Client: My target is a heme biosynthesis enzyme from Cytophagales, possibly just one domain of it: MANLNRISQLLDYINEDPDDPFNFYALAIEYQQQDKNRAKEYFELLLERFPLYLPTYFHAAVCFIEWQEFAKAGQIYKKGITLAQQQGNQHAERELRNAYLNFQLEYED

My starting minibinder is: DDDDDDDDDDEDDVLALFPELAFELRETYREHGVSLEEFERAIWMLYFQVEYAGITKRKLRILFQIIVDQIKNR

Folding the sequences together gives this model.
């Protein structure tokens, strides 16, 4: 069950710093097991409004896999890999590629 | 006393905190029968923040507690 006190605190943090993607990310994770529609809304907000926030791409893809939206998860992984390449972040790229490979082995070919 | 002390945060302090949180996550995994796959995903969620976001200790603890609570309440 989502922690209502922590959600209220995170919403207050958003009011104080609306440009910090972490607070939206934490809310998406808070909701992911209890209210997937809200979690999905926060992940979509992150992808649209904070497209350079690389942590989103790893975890949102995991959530969409759990929700059996496999085409969407694959698209998110591919976008995350491209972003990590553009940022020159070899560690993020390798980890996203490993996650994408595991996804392909289990849910695609 | 409820104040955070992130004025002295640096990369080494966050890097020192991560192993402590990973250990606590492993204990939670063991106590609640969480799958190895779920444990590995939780570790990567924290590690991504530490490696890429310049996350503060306070935010890392927030994310950690969210993950732990979801394991304990599943």
């Amino acid at each position: 069950m989502a922690n209502l006190n922590r959600i209220s605190q995170l919403l207050d943090y958003i009011n104080e710093d609306p440009d910090d993607p972490f607070n939206f990310y934490a809310l998406a994770i808070e909701y992911q097991q209890q209210d997937k529609n809200r979690a999905k809304e926060y992940f979509e907000l992150l992808l649209e409004r904070f497209p350079l926030y690389l942590p989103t791409y790893f975890h949102a893809a995991v959530c969409f896999i759990e929700w059996q939206e496999f085409a969407k998860a694959g698209q998110i992984y591919k976008k995350g890999i491209t972003l990590a390449q553009q940022q020159g972040n070899q560690h993020a790229e390798r980890e996203l590629r490993n996650a994408y490979l595991n996804f392909q082995l289990e849910y695609e070919d | 006393d409820d104040d955070d002390d992130d004025d002295d945060d640096d990369e080494d302090d966050v890097l020192a905190l991560f192993p402590e949180l990973a250990f606590e996550l492993r204990e939670t995994y063991r106590e609640h029968g969480v799958s190895l796959e779920e444990f590995e995903r939780a570790i990567w969620m924290l590690y991504f923040q530490v490696e890429y976001a310049g996350i503060t200790k306070r935010k890392l603890r927030i994310l950690f507690q969210i993950i732990v609570d979801q394991i304990k309440n599943r």

Where do they meet?

Consultant: The structures and binding outcomes here are all computed, not measured. The binder's second helix lays W44, M45, F48 and Y52 across a surface including target F58, H59, A92 and E95, while binder Q49 hydrogen-bonds to target Y53. Its third helix sets I62, L63 and I66 against target F22, Y25, A26 and I29. Binder K59 and D69 form salt bridges with target D20 and R6, respectively.

Client: Take that design as the reference, meaning the best so far. What does W44M do to binding?

Consultant: It enhances predicted binding. Methionine touches target F58 and E95 just as tryptophan does, and binder Y52 gains contact with target L54. The slimmer, flexible side chain may let the helix settle more comfortably. This candidate becomes the reference.

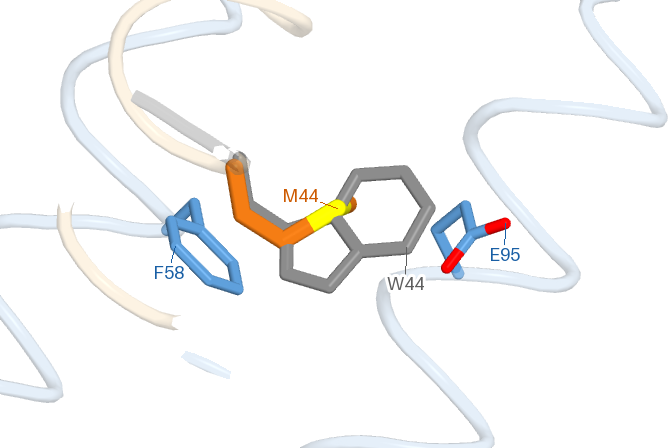
W44M beside target F58 and E95, with the old side chain gray, the new one orange and target residues blue. In every panel, a dashed line is a polar contact in that particular model; a bond that most other predictions lack is treated as absent in the text.

Client: Does M44E+F48Y+I55V+Q65D help or hurt?

Consultant: It hurts, by prediction. Binder E44 puts a negative charge near target E95, a plausible source of repulsion. Y48 keeps target F58 but loses P55 and L96, and V55 slips off target F22. No single edit can take the blame.

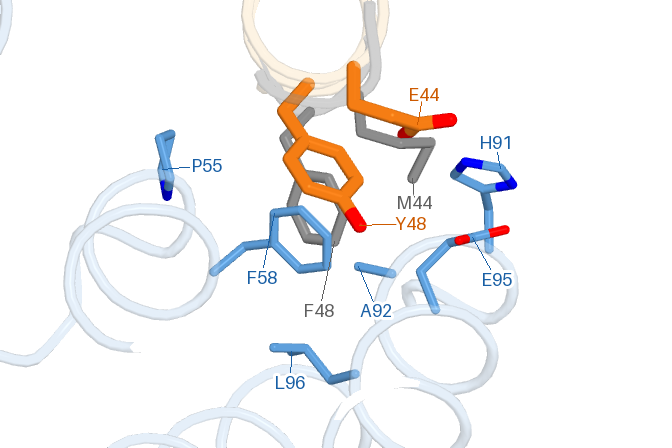
F48Y and M44E near target F58, E95 and L96.

Client: How does binding shift, if at all, with R41A+M44V+F48L+A53V?

Consultant: The prediction shifts downward. Binder A41 trades target V62 for F58, and L48 loses target E95 and L96 while gaining A92. V44 and V53 keep their partners. Shortening several side chains together may loosen the fit.

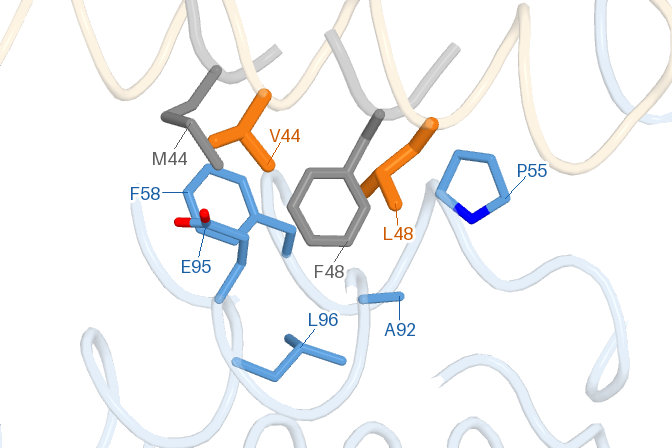
F48L and M44V near target P55, F58 and E95.

Client: Does binding survive R41E+M44V+Q49T+I66L intact?

Consultant: No, predicted binding weakens sharply. Binder E41 leaves target V62, V44 loses target E95, and T49 gives up the hydrogen bond to target Y53. L66 keeps isoleucine's contacts and adds target E30, so I suspect the second-helix edits.

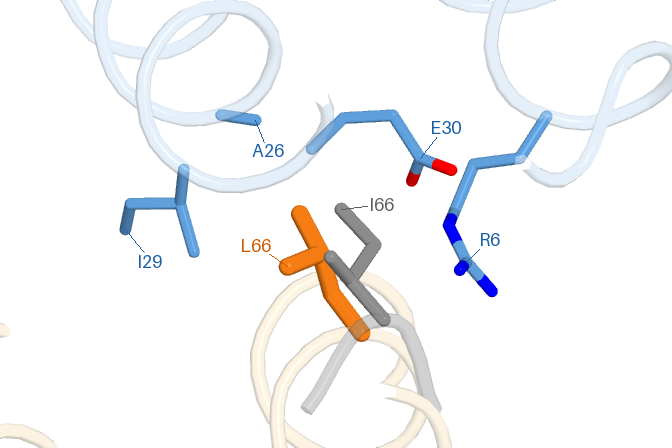
I66L among target R6, A26, I29 and E30.

Client: Explain what I55V+R74K does.

Consultant: It leaves predicted binding about unchanged. The shorter V55 loses target F22, which binder Q49 now touches, and K74 only grazes target Q33. That loop contact looks dispensable, but the reference stays.

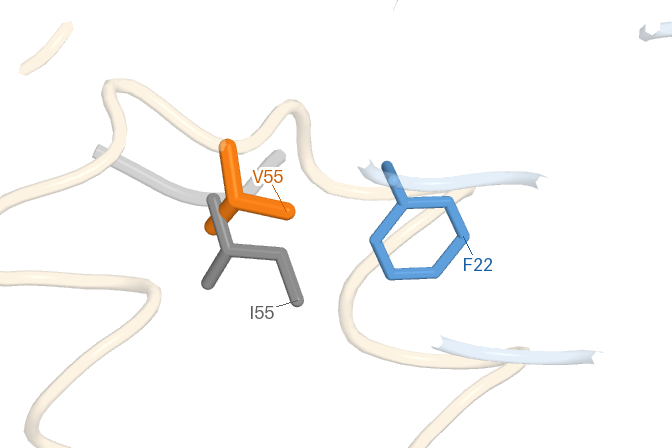
I55V near target F22.

Client: Is R41A+R58N+L63Q+Q65M a help or a hindrance?

Consultant: A large predicted hindrance, and the binder can no longer be placed reliably. In the reference, binder L63 nestles against target F22, Y25 and I29, and R41 touches target V62, while R58 and Q65 are peripheral. Making position 63 polar could contribute, though the edits are entangled.

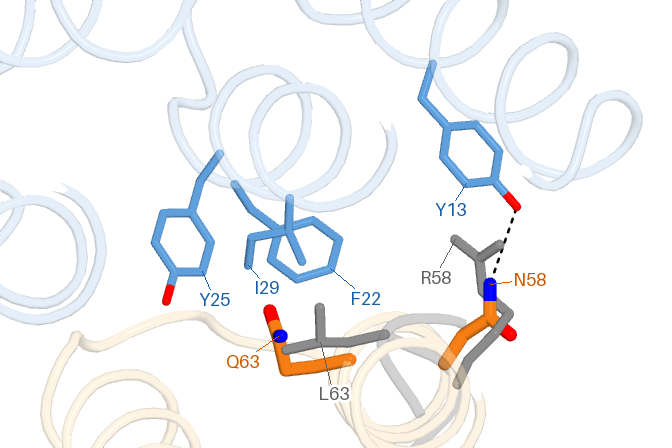
L63Q and R58N near target Y13, F22, Y25 and I29.

Client: Can you tell me whether A53V+I62L shifts binding?

Consultant: It doesn't appreciably shift the prediction. Binder V53 keeps target P55 and adds Y53, while L62 keeps target F22 and adds R6. Both swaps preserve hydrophobic character, and the extra contacts bring no evident benefit.

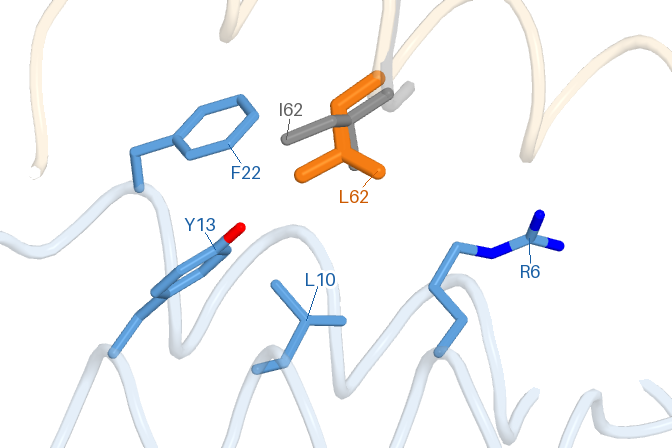
I62L near target R6, L10, Y13 and F22.

Client: Does binding hold up under Q49L?

Consultant: No, it is predicted to weaken. Leucine rests on target Y25 and P55 but cannot hydrogen-bond to Y53. Binder M45 also loses target I29, and L63 loses target Y25, suggesting that the branched side chain unsettles its neighbors.

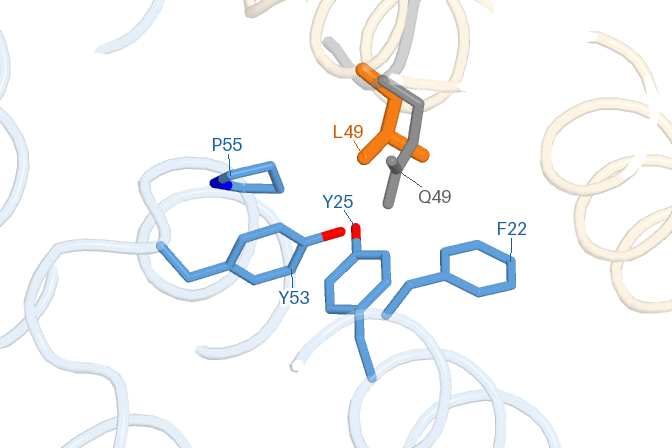
Q49L among target F22, Y25, Y53 and P55.

Client: What does Q49D do?

Consultant: It impairs predicted binding. Aspartate hydrogen-bonds to target Y25 instead of Y53, and binder I55 loses target F22. Burying a charge among these rings probably costs more than the new bond repays.

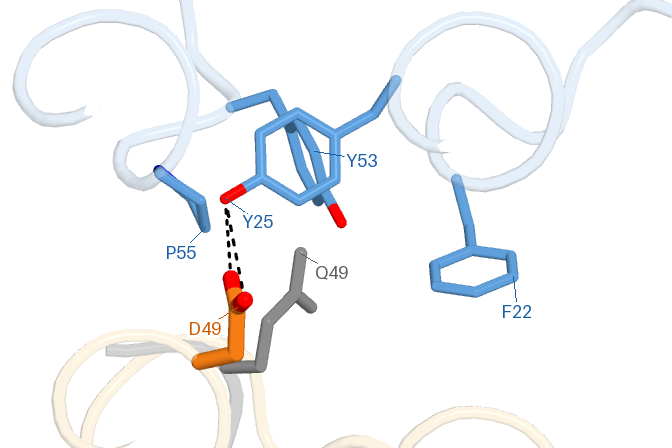
Q49D among target F22, Y25, Y53 and P55.

Client: Does R41P+F48L+Q49T+Q65K help or hurt?

Consultant: It hurts in the prediction. Binder P41 loses target V62, L48 retains only target E95, and T49 drops the bond to target Y53. Binder E51 gains a hydrogen bond to target H91, apparently too little to compensate. Proline may also strain the helix.

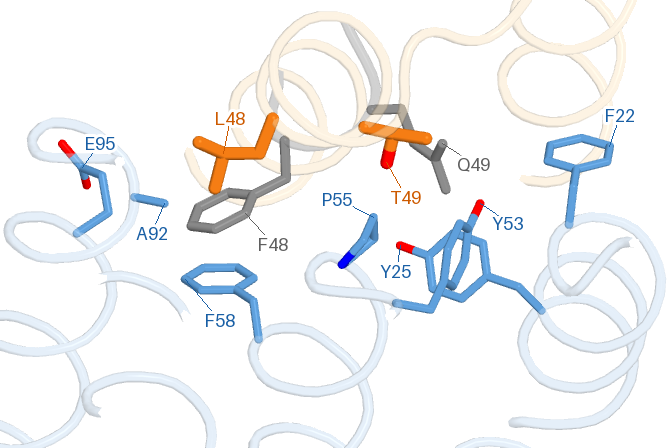
F48L and Q49T near target Y53, P55, F58 and E95.

Client: Which way, if any, does L63Q alone move binding?

Consultant: Downward, as modelled. Glutamine keeps target Y25 but loses F22 and I29. With the edit isolated, the likely lesson is that this oily patch prefers a hydrophobic partner to an amide.

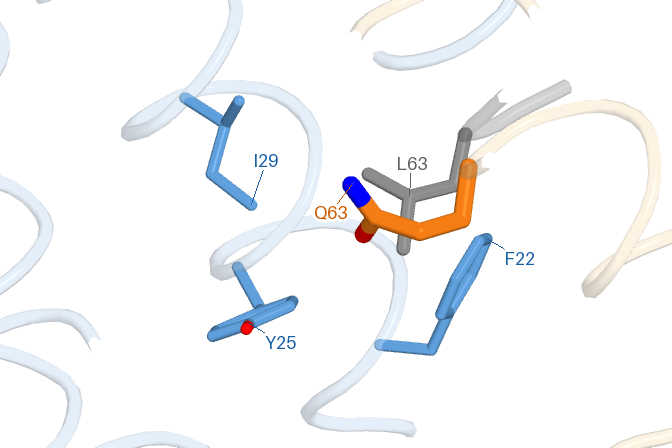
L63Q against target F22, Y25 and I29.

Client: Does binding survive Q65Y?

Consultant: Yes, essentially intact by prediction. Tyrosine merely brushes target R6, as glutamine does. From the edge of the site, a larger ring seems to have little to grip.

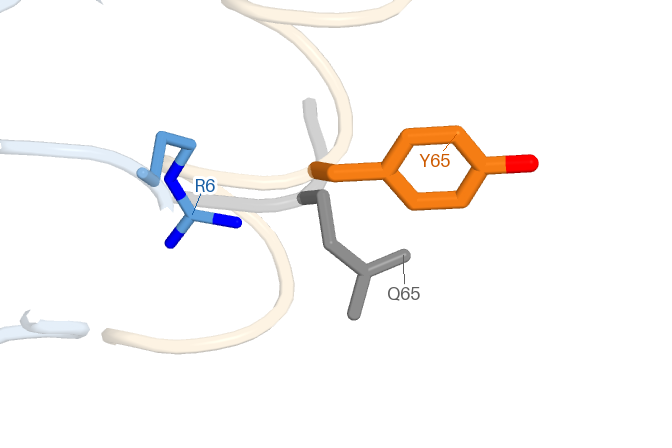
Q65Y near target R6.

Client: Explain the effect of K59I+R74V.

Consultant: It severely impairs predicted binding, leaving no trustworthy arrangement of the complex. In the reference, binder K59 pairs with target D20 and leans on F22, whereas R74 has no lasting contact. Depriving that aspartate of a polar partner is the likelier cause, though it isn't isolated.

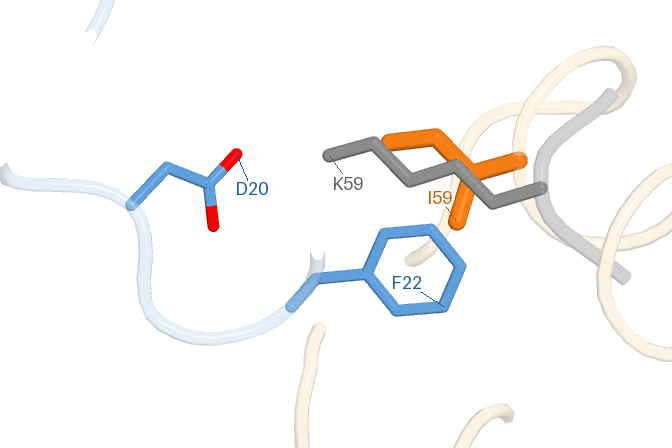
K59I near target D20 and F22.

Client: Does I66Y help or hurt?

Consultant: It is predicted to hurt badly, and where the binder sits becomes uncertain. Binder I66 fits among target R6, A26 and I29. That shallow space over a small alanine probably cannot accommodate a tyrosine ring.

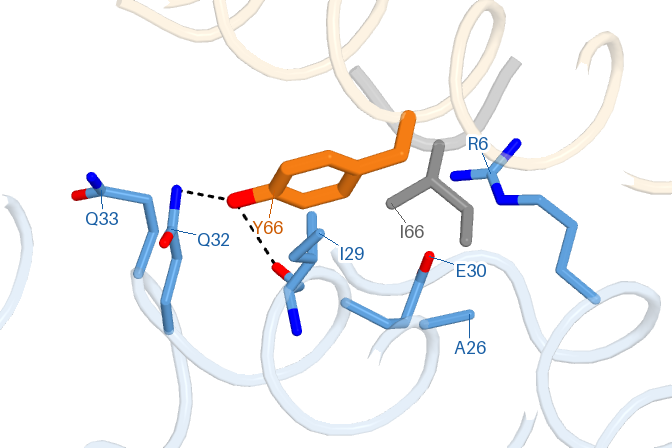
I66Y near target R6, A26, I29 and E30.

Client: How does binding shift, if at all, with L15R+F48Q?

Consultant: It shifts upward in the prediction. Binder Q48 keeps target F58 but sheds P55, E95 and L96. Binder M44 loses target F58 and E95, while Y52 gains F58. Position 15 stays clear of the target. These contacts don't explain the gain, and neither edit earns separate credit. Both carry into the new reference.

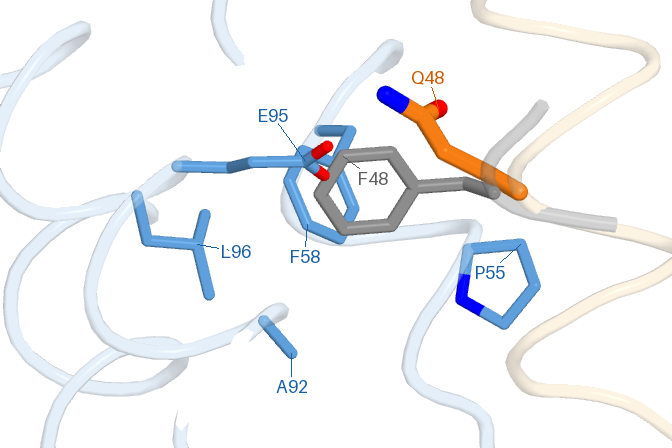
F48Q near target P55, F58, E95 and L96.

Client: Does binding come through Y47N+Y52W intact?

Consultant: No, the computed binding weakens. Binder Y52 hydrogen-bonds to target E95 and the backbone of A92. Tryptophan spreads onto target P55 and L96 but makes neither bond, so tyrosine's hydroxyl may matter more than bulk. N47 also loses a faint touch on target E95.

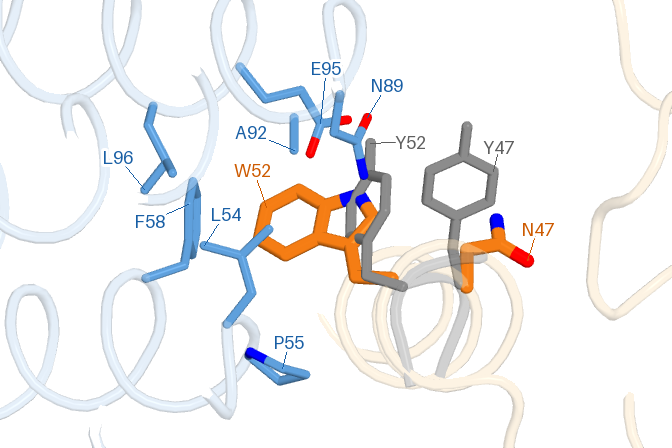
Y52W and Y47N near target L54, F58, A92 and E95.

Client: What does P19A+M45L+I55A+K59Q do?

Consultant: It enhances predicted binding. Binder Q59 replaces the salt bridge to target D20 with a hydrogen bond and keeps F22. L45 retains target H59 but loses I29, A55 leaves target F22, and binder Q49 gains target Y25. Away from the interface, replacing proline with alanine may steady the first helix. The cause is unresolved, and the whole set joins the reference.

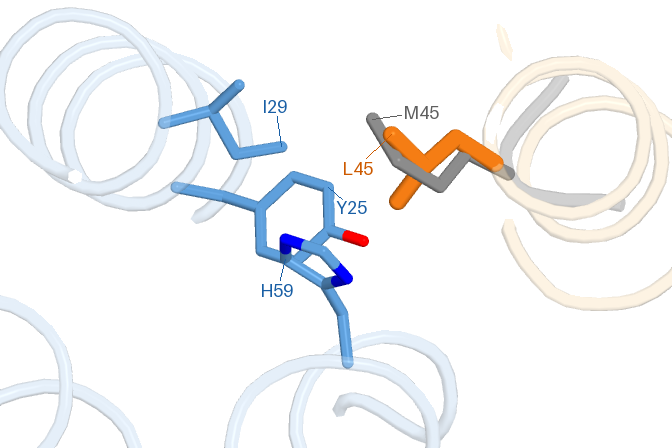
M45L near target Y25, I29 and H59.

Client: Does D1S+D13G+Q49A+Q65D help or hurt?

Consultant: Neither, by prediction. Binder A49 gives up target F22, Y25 and the bond to Y53, while binder I62 gains target L10. The other edited positions have little or no contact. That hydrogen bond therefore seems optional in this setting.

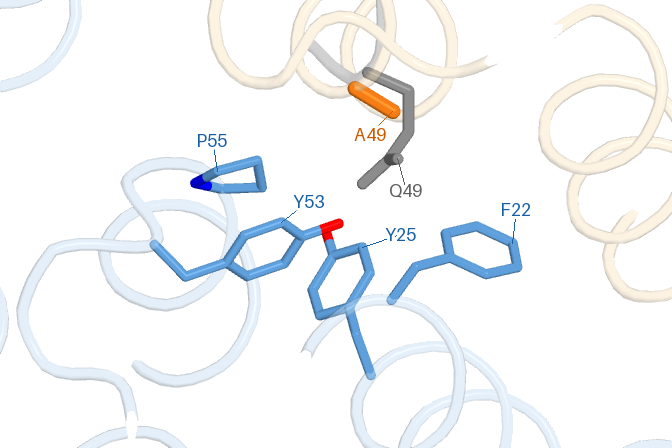
Q49A near target F22, Y25, Y53 and P55.

Client: Does A53G+Q65D shift binding?

Consultant: Not noticeably, as modelled. Without alanine's methyl group, binder G53 only skims target Y53 and P55, but binder Y52 picks up P55, perhaps compensating. D65 remains peripheral to target R6. The reference stands.

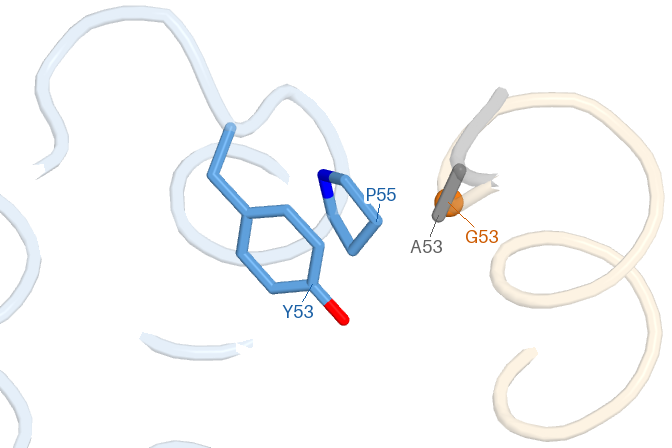
A53G near target Y53 and P55.

Client: Which design comes out best overall?

Consultant: The one carrying L15R+P19A+W44M+M45L+F48Q+I55A+K59Q. It is predicted to bind far better than the start, with a confidently modelled interface. Its sequence is: DDDDDDDDDDEDDVRALFAELAFELRETYREHGVSLEEFERAIMLLYQQVEYAGATKRQLRILFQIIVDQIKNR

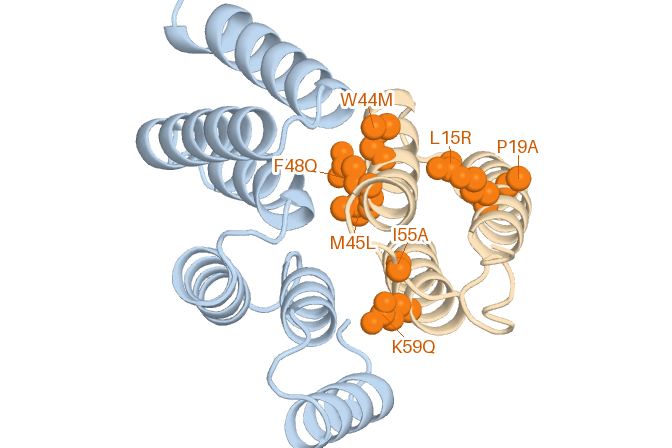
The final complex, with the target pale blue, the binder pale orange and side chains that differ from the start as orange spheres.

Client: So what does this target want from a binder?

Consultant: The predictions favor aliphatic side chains at binder 62, 63 and 66, covering target F22, A26 and I29. Polar partners surround them: Q59 for target D20, D69 for target R6, and Q70 for target Q32 and the nearby backbone, though the last two binder positions go unvaried.

On the second helix, they favor Y52, whose ring meets target L54 and F58 and whose hydroxyl can bond to E95. Methionine beats tryptophan at 44. The best design also has R41 pairing with target E66, L45 on target H59 and Q48 on target F58, none assessed alone. Position 49 suits glutamine and appears to tolerate alanine, while 53, 55 and 65 look permissive.

The predictions argue against tyrosine at 66, glutamine at 63, and leucine or aspartate at 49. More tentatively, avoid an acid at 44, tryptophan at 52 or a purely hydrophobic residue at 59. Fit and matched polarity appear to count for more than added contact.